Edits to a minibinder against a NarL/FixJ family response regulator

The surface covered by the binder is a largely hydrophobic patch of helices and adjoining loops, with charged side chains around its margin. It belongs to the target, a DNA-binding NarL/FixJ family response regulator from Longispora fulva.

Target sequence: MIRVMVVDDHPMWRDGVARDLAAAGYDVVATCGEGRQAVRIAPAVRPQVAVLDLQLPDLSGVDVVRGLVAADPEIRILMLSAVDERQAVLDAVKAGALGYLLKSAHTEEFLAAVRATAAGEAVFSPGLAALILGEYRQIPAGGPQLTDRETEVLRFVAKGLSYRQIAERLVLSHRTVQNHVQNTLTKLQLHNRVELVRYAIENDLYD

Starting sequence of the 79-residue minibinder: SPEEEELEYRIELLIKTFRKLLNVLKANEELSEKDRETVRKNEAKFRAFMENDEMTTEERFKVITQLAAALIVIWLRSQ

Predicted starting complex, target first:
């Protein structure tokens, strides 16, 4: 039976959620109206899952996430938000929360979110897509590391230049260009020019 | 429809975001075994997602958002 803690400062909502969780087979080991209380008692009640409101009277939900994770790095946290707290939700995720759900969600959606969180899966409302996309440029391109020269050659290959034309543009021998292409194919585990062009397009190296 | 076209564009960007996250996280030798398993599970789900041609656009948006969210949590915490 999975041990769940509920942290929300609205008594009727908190009690209703606790009843829904108990009826679904969870062990609701604590309900808290304040963030400091939740952090203080977590070592004793040892919740596996915390369902946590972002807005609490005494601490930010982000600070509660930090406190819970510090006490048990394996804890799985589902954040709840009423409206328009996108930066606080992002900060909570950076602090260790696995997911986010709007408090307007129906009971079925809420219970599905708790199940996914308990399984260690991330849960996000579709409204958080913008937050994820906002991080896009911060995420490194990744993949096998091409040299600067290999990258230059790849971009010209993707643009349709022949190896001779590339050699002329870069002031290299035809053989050197072929070596860069071969090294690039080997590093990327690709076999031919068509695959190389597809790779460049899929990874935005083509510009 | 314009609304569906906008959603497809966002799906495309989320797919690109997921691929960037997958590449960075697979290369990160400092991930816990638990995080590595999460990455593997979501890579498998992503492959199934890309091969599934029976989803509506709205279902695709939901699924890809969840896949990207699973990995971005790991990446943000590894910073």
């Amino acid at each position: 039976m999975i041990r769940v803690m509920v942290v929300d400062d609205h008594p009727m909502w908190r009690d209703g959620v606790a009843r829904d969780l108990a009826a679904a087979g969870y062990d609701v080991v604590a309900t808290c109206g304040e963030g400091r209380q939740a952090v203080r008692i977590a070592p004793a009640v040892r919740p596996q899952v915390a369902v946590l409101d972002l807005q609490l009277p005494d601490l930010s939900g982000v600070d509660v996430v930090r406190g819970l994770v510090a006490a048990d790095p394996e804890i799985r946290i589902l954040m709840l938000s009423a409206v328009d707290e996108r930066q606080a939700v992002l900060d909570a995720v950076k602090a260790g929360a696995l997911g986010y759900l709007l408090k307007s969600a129906h009971t079925e959606e809420f219970l599905a979110a708790v199940r996914a969180t308990a399984a260690g899966e991330a849960v996000f409302s579709p409204g958080l897509a913008a937050l994820i996309l906002g991080e896009y440029r911060q995420i490194p391109a990744g993949g096998p590391q091409l040299t600067d020269r290999e990258t230059e050659v790849l971009r010209f290959v993707a643009k349709g230049l022949s190896y001779r034309q590339i050699a002329e543009r870069l002031v290299l021998s035809h053989r050197t260009v072929q070596n860069h292409v071969q090294n690039t194919l080997t590093k990327l585990q690709l076999h031919n020019r068509v695959e190389l062009v597809r790779y460049a397009i899929e990874n935005d190296l083509y510009d | 429809s314009p609304e569906e076209e906008e959603l497809e564009y966002r799906i495309e960007l989320l797919i690109k975001t997921f691929r960037k996250l997958l590449n960075v996280l697979k290369a990160n030798e400092e991930l816990s075994e638990k995080d590595r398993e999460t990455v593997r599970k979501n890579e498998a789900k992503f492959r199934a997602f890309m091969e599934n041609d029976e989803m509506t656009t709205e279902e695709r948006f939901k699924v890809i958002t969840q896949l990207a969210a699973a990995l971005i949590v790991i990446w943000l915490r590894s910073q």

All structures and effects described here are computed predictions, and binding has not been measured.

In the starting design, the binder's third helix lies against target residues A129, I132 and E135 and extends to L90, V93 and K94. Its first helix covers the target from I132 to P140, and its second supplies a salt bridge to target E74. Each variant is made from, and compared with, the best design so far, called the reference. Edited residues always belong to the binder, and the partners they touch belong to the target.

The first variant is V24->T + A69->R. V24, in the first helix, rests on P140, while A69, in the third, only grazes A122, F124 and I132. The pair is predicted to be deleterious and is dropped. The binder can no longer be placed with confidence. A charged arginine may be unwelcome among hydrophobic neighbours, although the two edits are not separated.

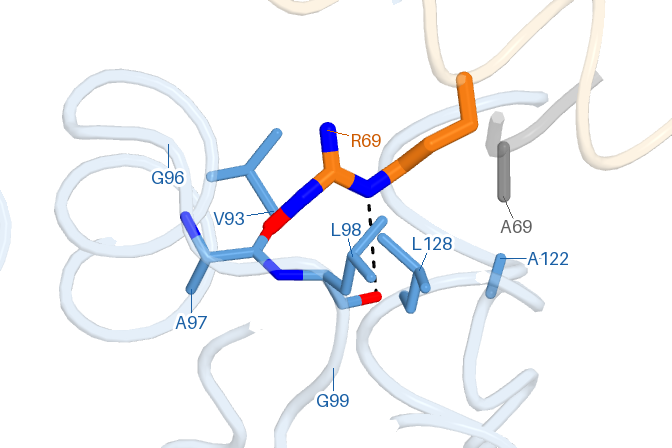
A69->R near target V93, L98, A122 and L128, with the old side chain in gray, the new one in orange and target residues in blue. Only one of the repeated predictions is pictured each time, with dashes for its possible hydrogen bonds; some don't hold up in repeat predictions, and the text doesn't count them.

K45->Y + W75->T changes a second-helix lysine with no stable partner and a third-helix tryptophan that lies against Q138 and I139. Predicted binding is reduced, so the starting design remains the reference. No reliable pose emerges, plausibly because threonine cannot cover the surface spanned by the indole ring, though the tyrosine may contribute.

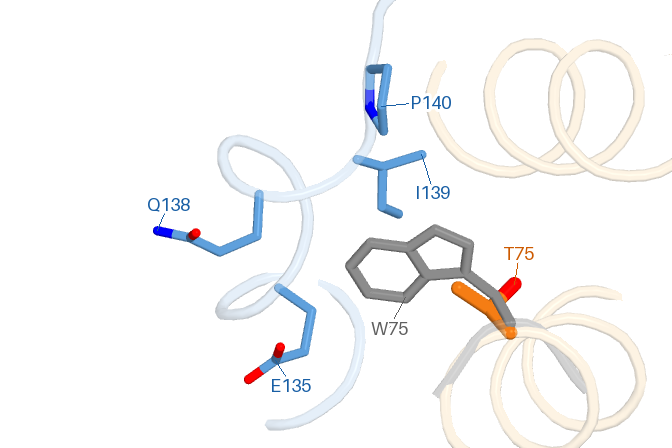
W75->T beside target E135, Q138, I139 and P140, with the variant laid onto the earlier pose.

A69->L alters only the alanine that grazes A122, F124 and I132. This variant comes out ahead in the prediction and becomes the reference. The leucine sits against F124, A129, I132 and L133, apparently filling hydrophobic space that alanine leaves empty. The pose also shifts: among other changes, binder Q66 gains a hydrogen bond to the backbone of target A122, and binder V24 leaves P140.

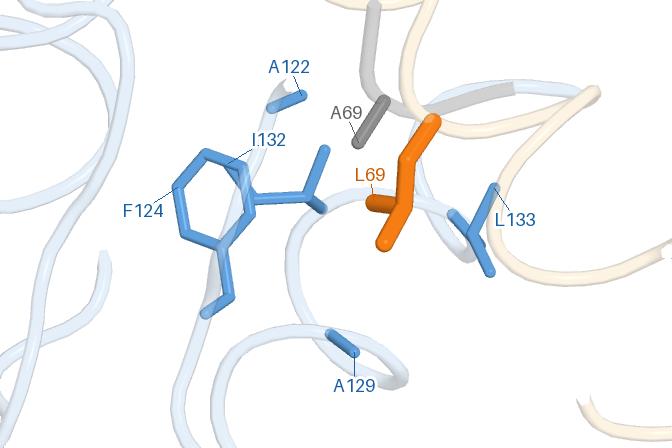
A69->L among target A122, F124, A129, I132 and L133.

K20->Y replaces a first-helix lysine that touches I139 and hydrogen-bonds to the backbone of Y136 and I139. Predicted affinity decreases sharply, and the lysine is kept. The variant has no dependable pose; a rigid ring may fit poorly where a flexible chain runs beside the target loop.

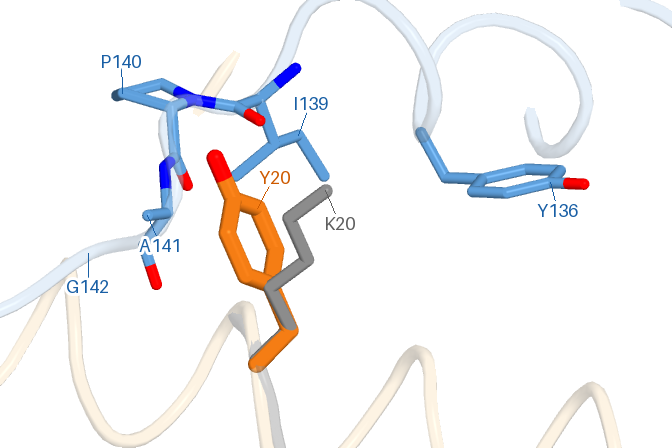
K20->Y near target Y136 and I139 through G142, with the variant laid onto the earlier pose.

In L21->F + Q66->M, the original first-helix leucine contacts I139 and the third-helix glutamine bonds to the A122 backbone. The combination is predicted to be strongly deleterious and is discarded. Placement of the binder becomes uncertain, which could reflect the bulk of phenylalanine, the loss of glutamine's polar group, or both.

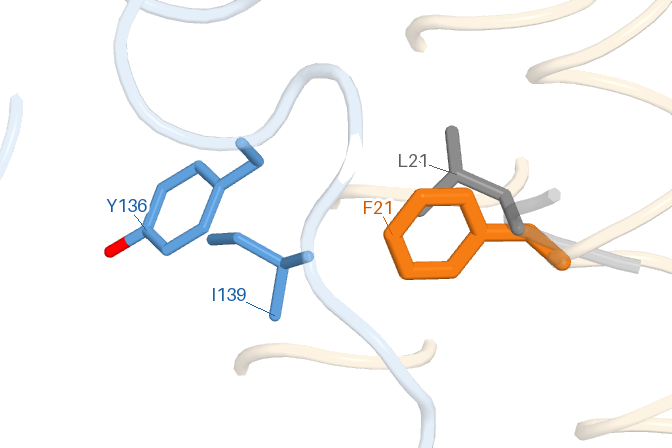
L21->F beside target Y136 and I139.

L69->K exchanges the leucine lying against F124, A129, I132 and L133. Predicted binding is greatly reduced, and leucine stays. No convincing pose is found. The likely cause is the cost of burying a charge in a nonpolar site, consistent with the earlier arginine variant.

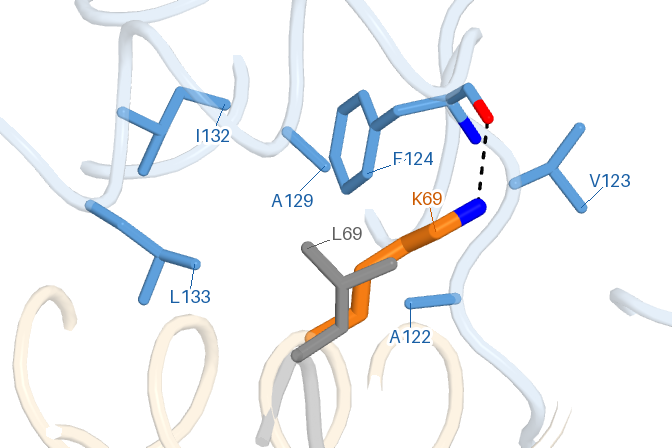
L69->K among target A122, V123, F124, A129, I132 and L133.

One helical turn along, I72->M changes a residue touching I132, L133 and E135. Predicted affinity increases, and the edit joins L69 in the reference. Methionine keeps those partners and also reaches Y136 and I139, suggesting that its longer, unbranched chain follows the target surface more closely.

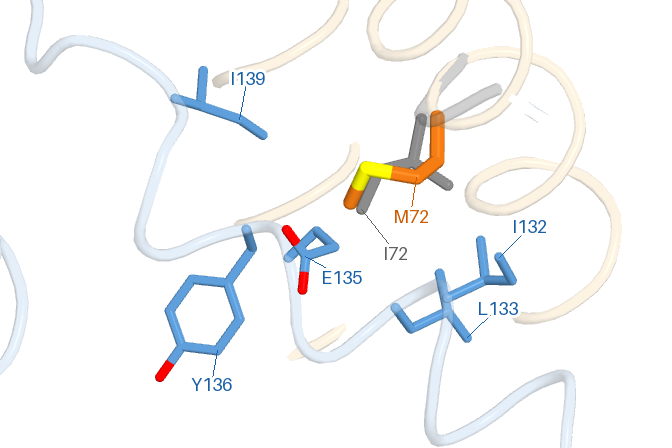
I72->M with target I132, L133, E135, Y136 and I139.

V73->I adds a methylene group to the neighbouring valine, which contacts V93 and F124. The variant comes out behind in the prediction and is set aside. Isoleucine retains V93 but trades F124 for A122, while binder L69 gains A122 and binder L76 loses I132. The site may be too tight for the larger branched chain.

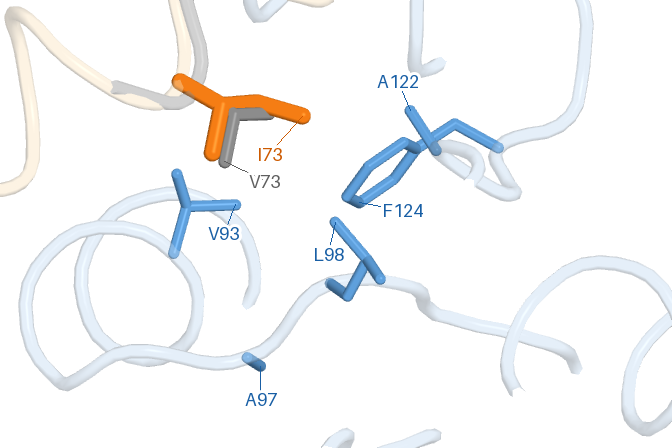
V73->I near target V93, A97, L98, A122 and F124.

L14->I + A68->V concerns two residues facing L133: the first-helix leucine rests on it, and the third-helix alanine brushes it. Predicted affinity decreases markedly, so neither edit is retained. V68 now meets L133, I14 scarcely reaches it, and binder K20 loses its hydrogen bond to Y136. Both new residues are beta-branched and may sit awkwardly in these helices, but the contacts hardly explain so large an effect.

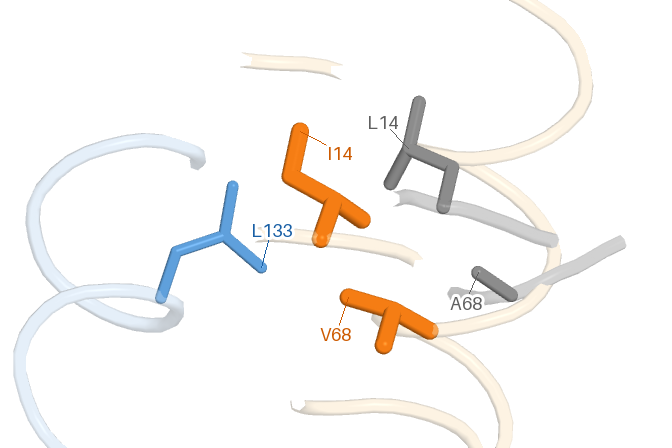
L14->I + A68->V around target L133.

L14->N + T17->I changes the same leucine on L133, together with a first-helix threonine on Y136. The pair is predicted to be beneficial, and both edits enter the reference. N14 makes only glancing contact with L133, but I17 spans L133 and Y136, binder L13 reaches Y136, and binder A68 settles on L133. Binder K20 gives up its backbone hydrogen bonds, and binder W75 loses P140. Better hydrophobic coverage probably outweighs these losses, though neither edit can be credited alone.

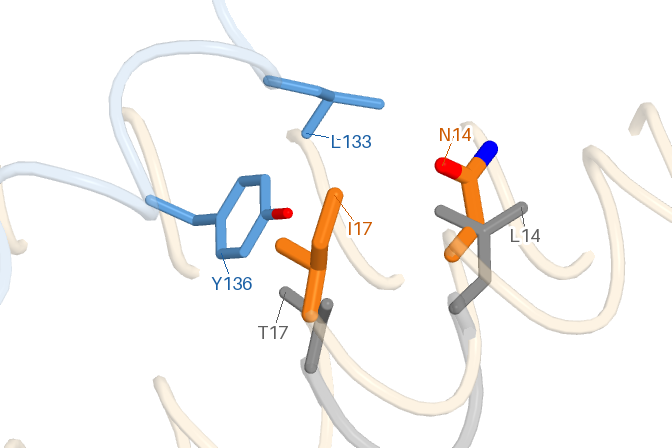
L14->N + T17->I beside target L133 and Y136.

K34->R replaces the second-helix lysine that forms the salt bridge with E74. Predicted binding is essentially unchanged, and the reference keeps lysine. Arginine preserves the bridge and adds hydrogen bonds to the backbone of P73 and E74, but it also approaches the like-charged R76, which may cancel the gain.

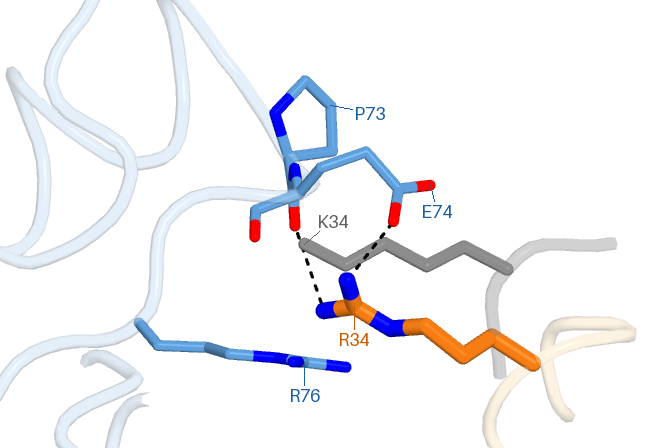
K34->R with target P73, E74 and R76.

E43->Q removes the charge from a second-helix residue without a consistent partner. The edit is predicted to be neutral and is not adopted. Glutamine likewise makes no lasting contact, which presumably explains the result.

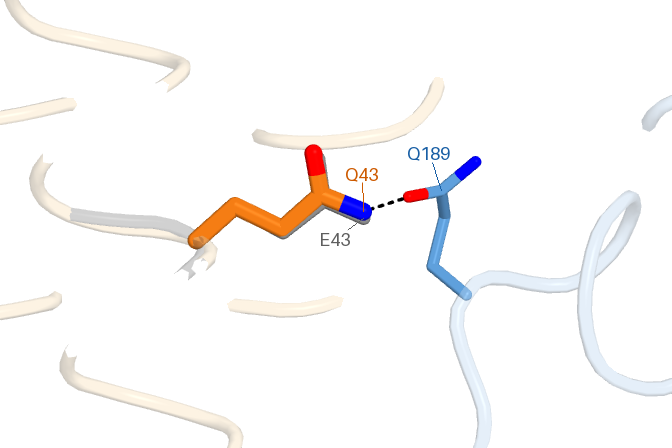
E43->Q and target Q189, with the old binder laid onto the new pose.

In R10->K + L76->M, the first-helix arginine has no regular partner, whereas the third-helix leucine touches V93, K94, I132 and E135. The variant comes out about level in the prediction, leaving the reference as it is. K10 stays unengaged, and M76 exchanges I132 for L90, so either hydrophobic chain seems to serve. Binder R77 gains G96 and binder V73 loses F124. Losing F124 and I132 is therefore unlikely by itself to explain the V73->I result.

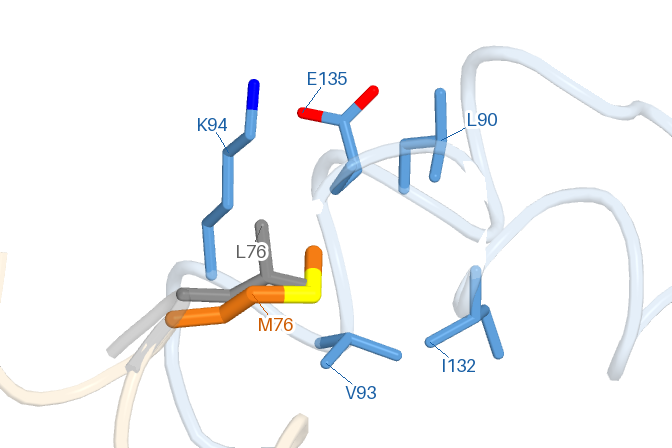
L76->M among target L90, V93, K94, I132 and E135.

L13->V + L21->F alters two first-helix leucines, which lie on Y136 and I139 respectively. Predicted binding is severely reduced, and both leucines are kept. V13 leaves Y136 and merely skims R137, while F21 touches Y136 and I139. Elsewhere, binder V24, L69 and M72 lose I139, I132 and L133 respectively. The ring may wedge the surfaces apart, which would fit both variants containing it, but it is never tested alone.

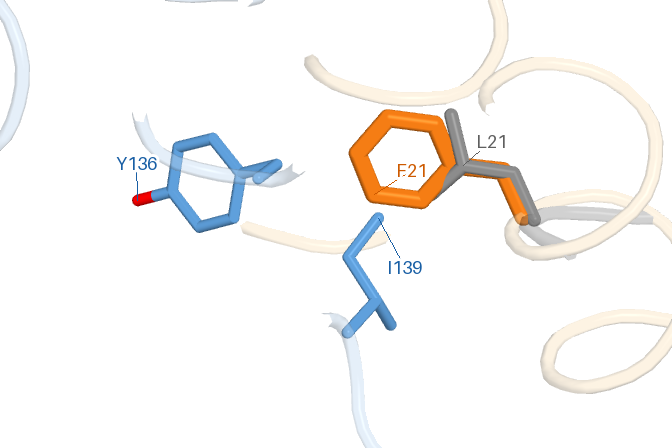
L21->F beside target Y136 and I139, with the old binder laid onto the new pose.

M50->R places a charge at a second-helix position that has no persistent target contact. Predicted affinity stays about the same, and the edit is not carried forward. Arginine finds no steady partner either, suggesting that the position lies outside the interface. Binder K34 loses close packing with E74 but keeps its salt bridge.

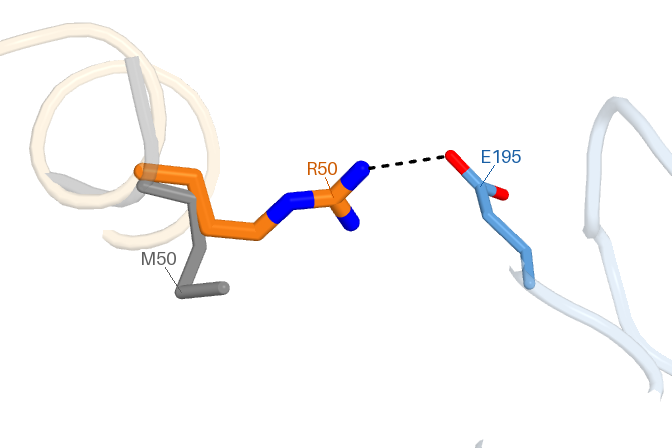
M50->R and target E195, with the old binder laid onto the new pose.

N23->R + A70->S changes an unengaged first-helix asparagine and a third-helix alanine that just reaches A122. Together they are predicted to be neutral, and the reference stands. R23 brushes Y199, E202 and N203, and S70 remains at the edge of A122, contacts probably too slight to matter.

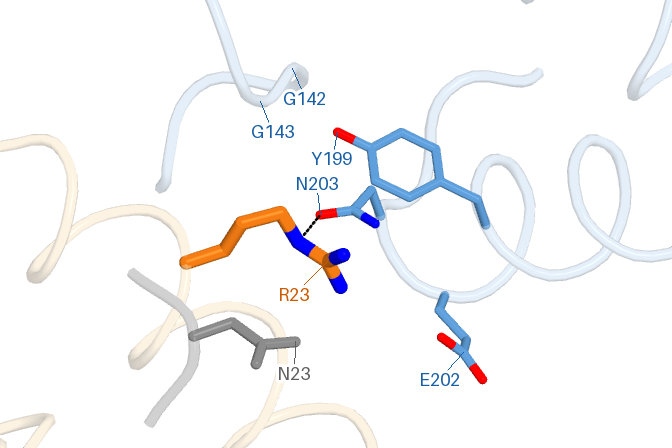
N23->R near target G142, G143, Y199, E202 and N203.

The best design overall carries L14->N + T17->I + A69->L + I72->M. It comes out far ahead of the start in the prediction, with a confidently modelled interface.

Final sequence: SPEEEELEYRIELNIKIFRKLLNVLKANEELSEKDRETVRKNEAKFRAFMENDEMTTEERFKVITQLALALMVIWLRSQ

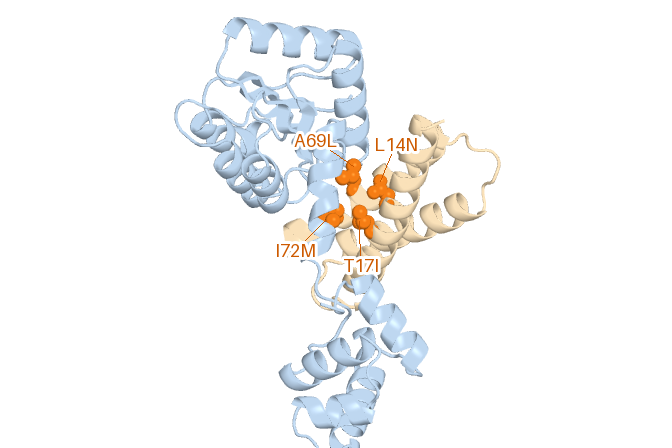
The final complex, with the target in pale blue, the binder in pale orange and side chains that differ from the start as orange spheres.

The predictions favor a binder that covers target F124, A129, I132, L133, Y136 and I139 with well-fitted hydrophobic side chains. The clearest evidence is for leucine at binder position 69 and methionine at 72, with isoleucine at 17 favored in combination with asparagine at 14. Around these, the modelled interface rests on binder leucines at 13 and 21, valine at 73, tryptophan at 75, and leucine or methionine at 76, while lysine or arginine at 34 pairs with target E74. Edits at the periphery make little predicted difference. The predictions argue against a positive charge at binder position 69, tyrosine at 20 and isoleucine at 73 and, on the weaker evidence of paired edits, against phenylalanine at 21, valine at 68 and threonine at 75.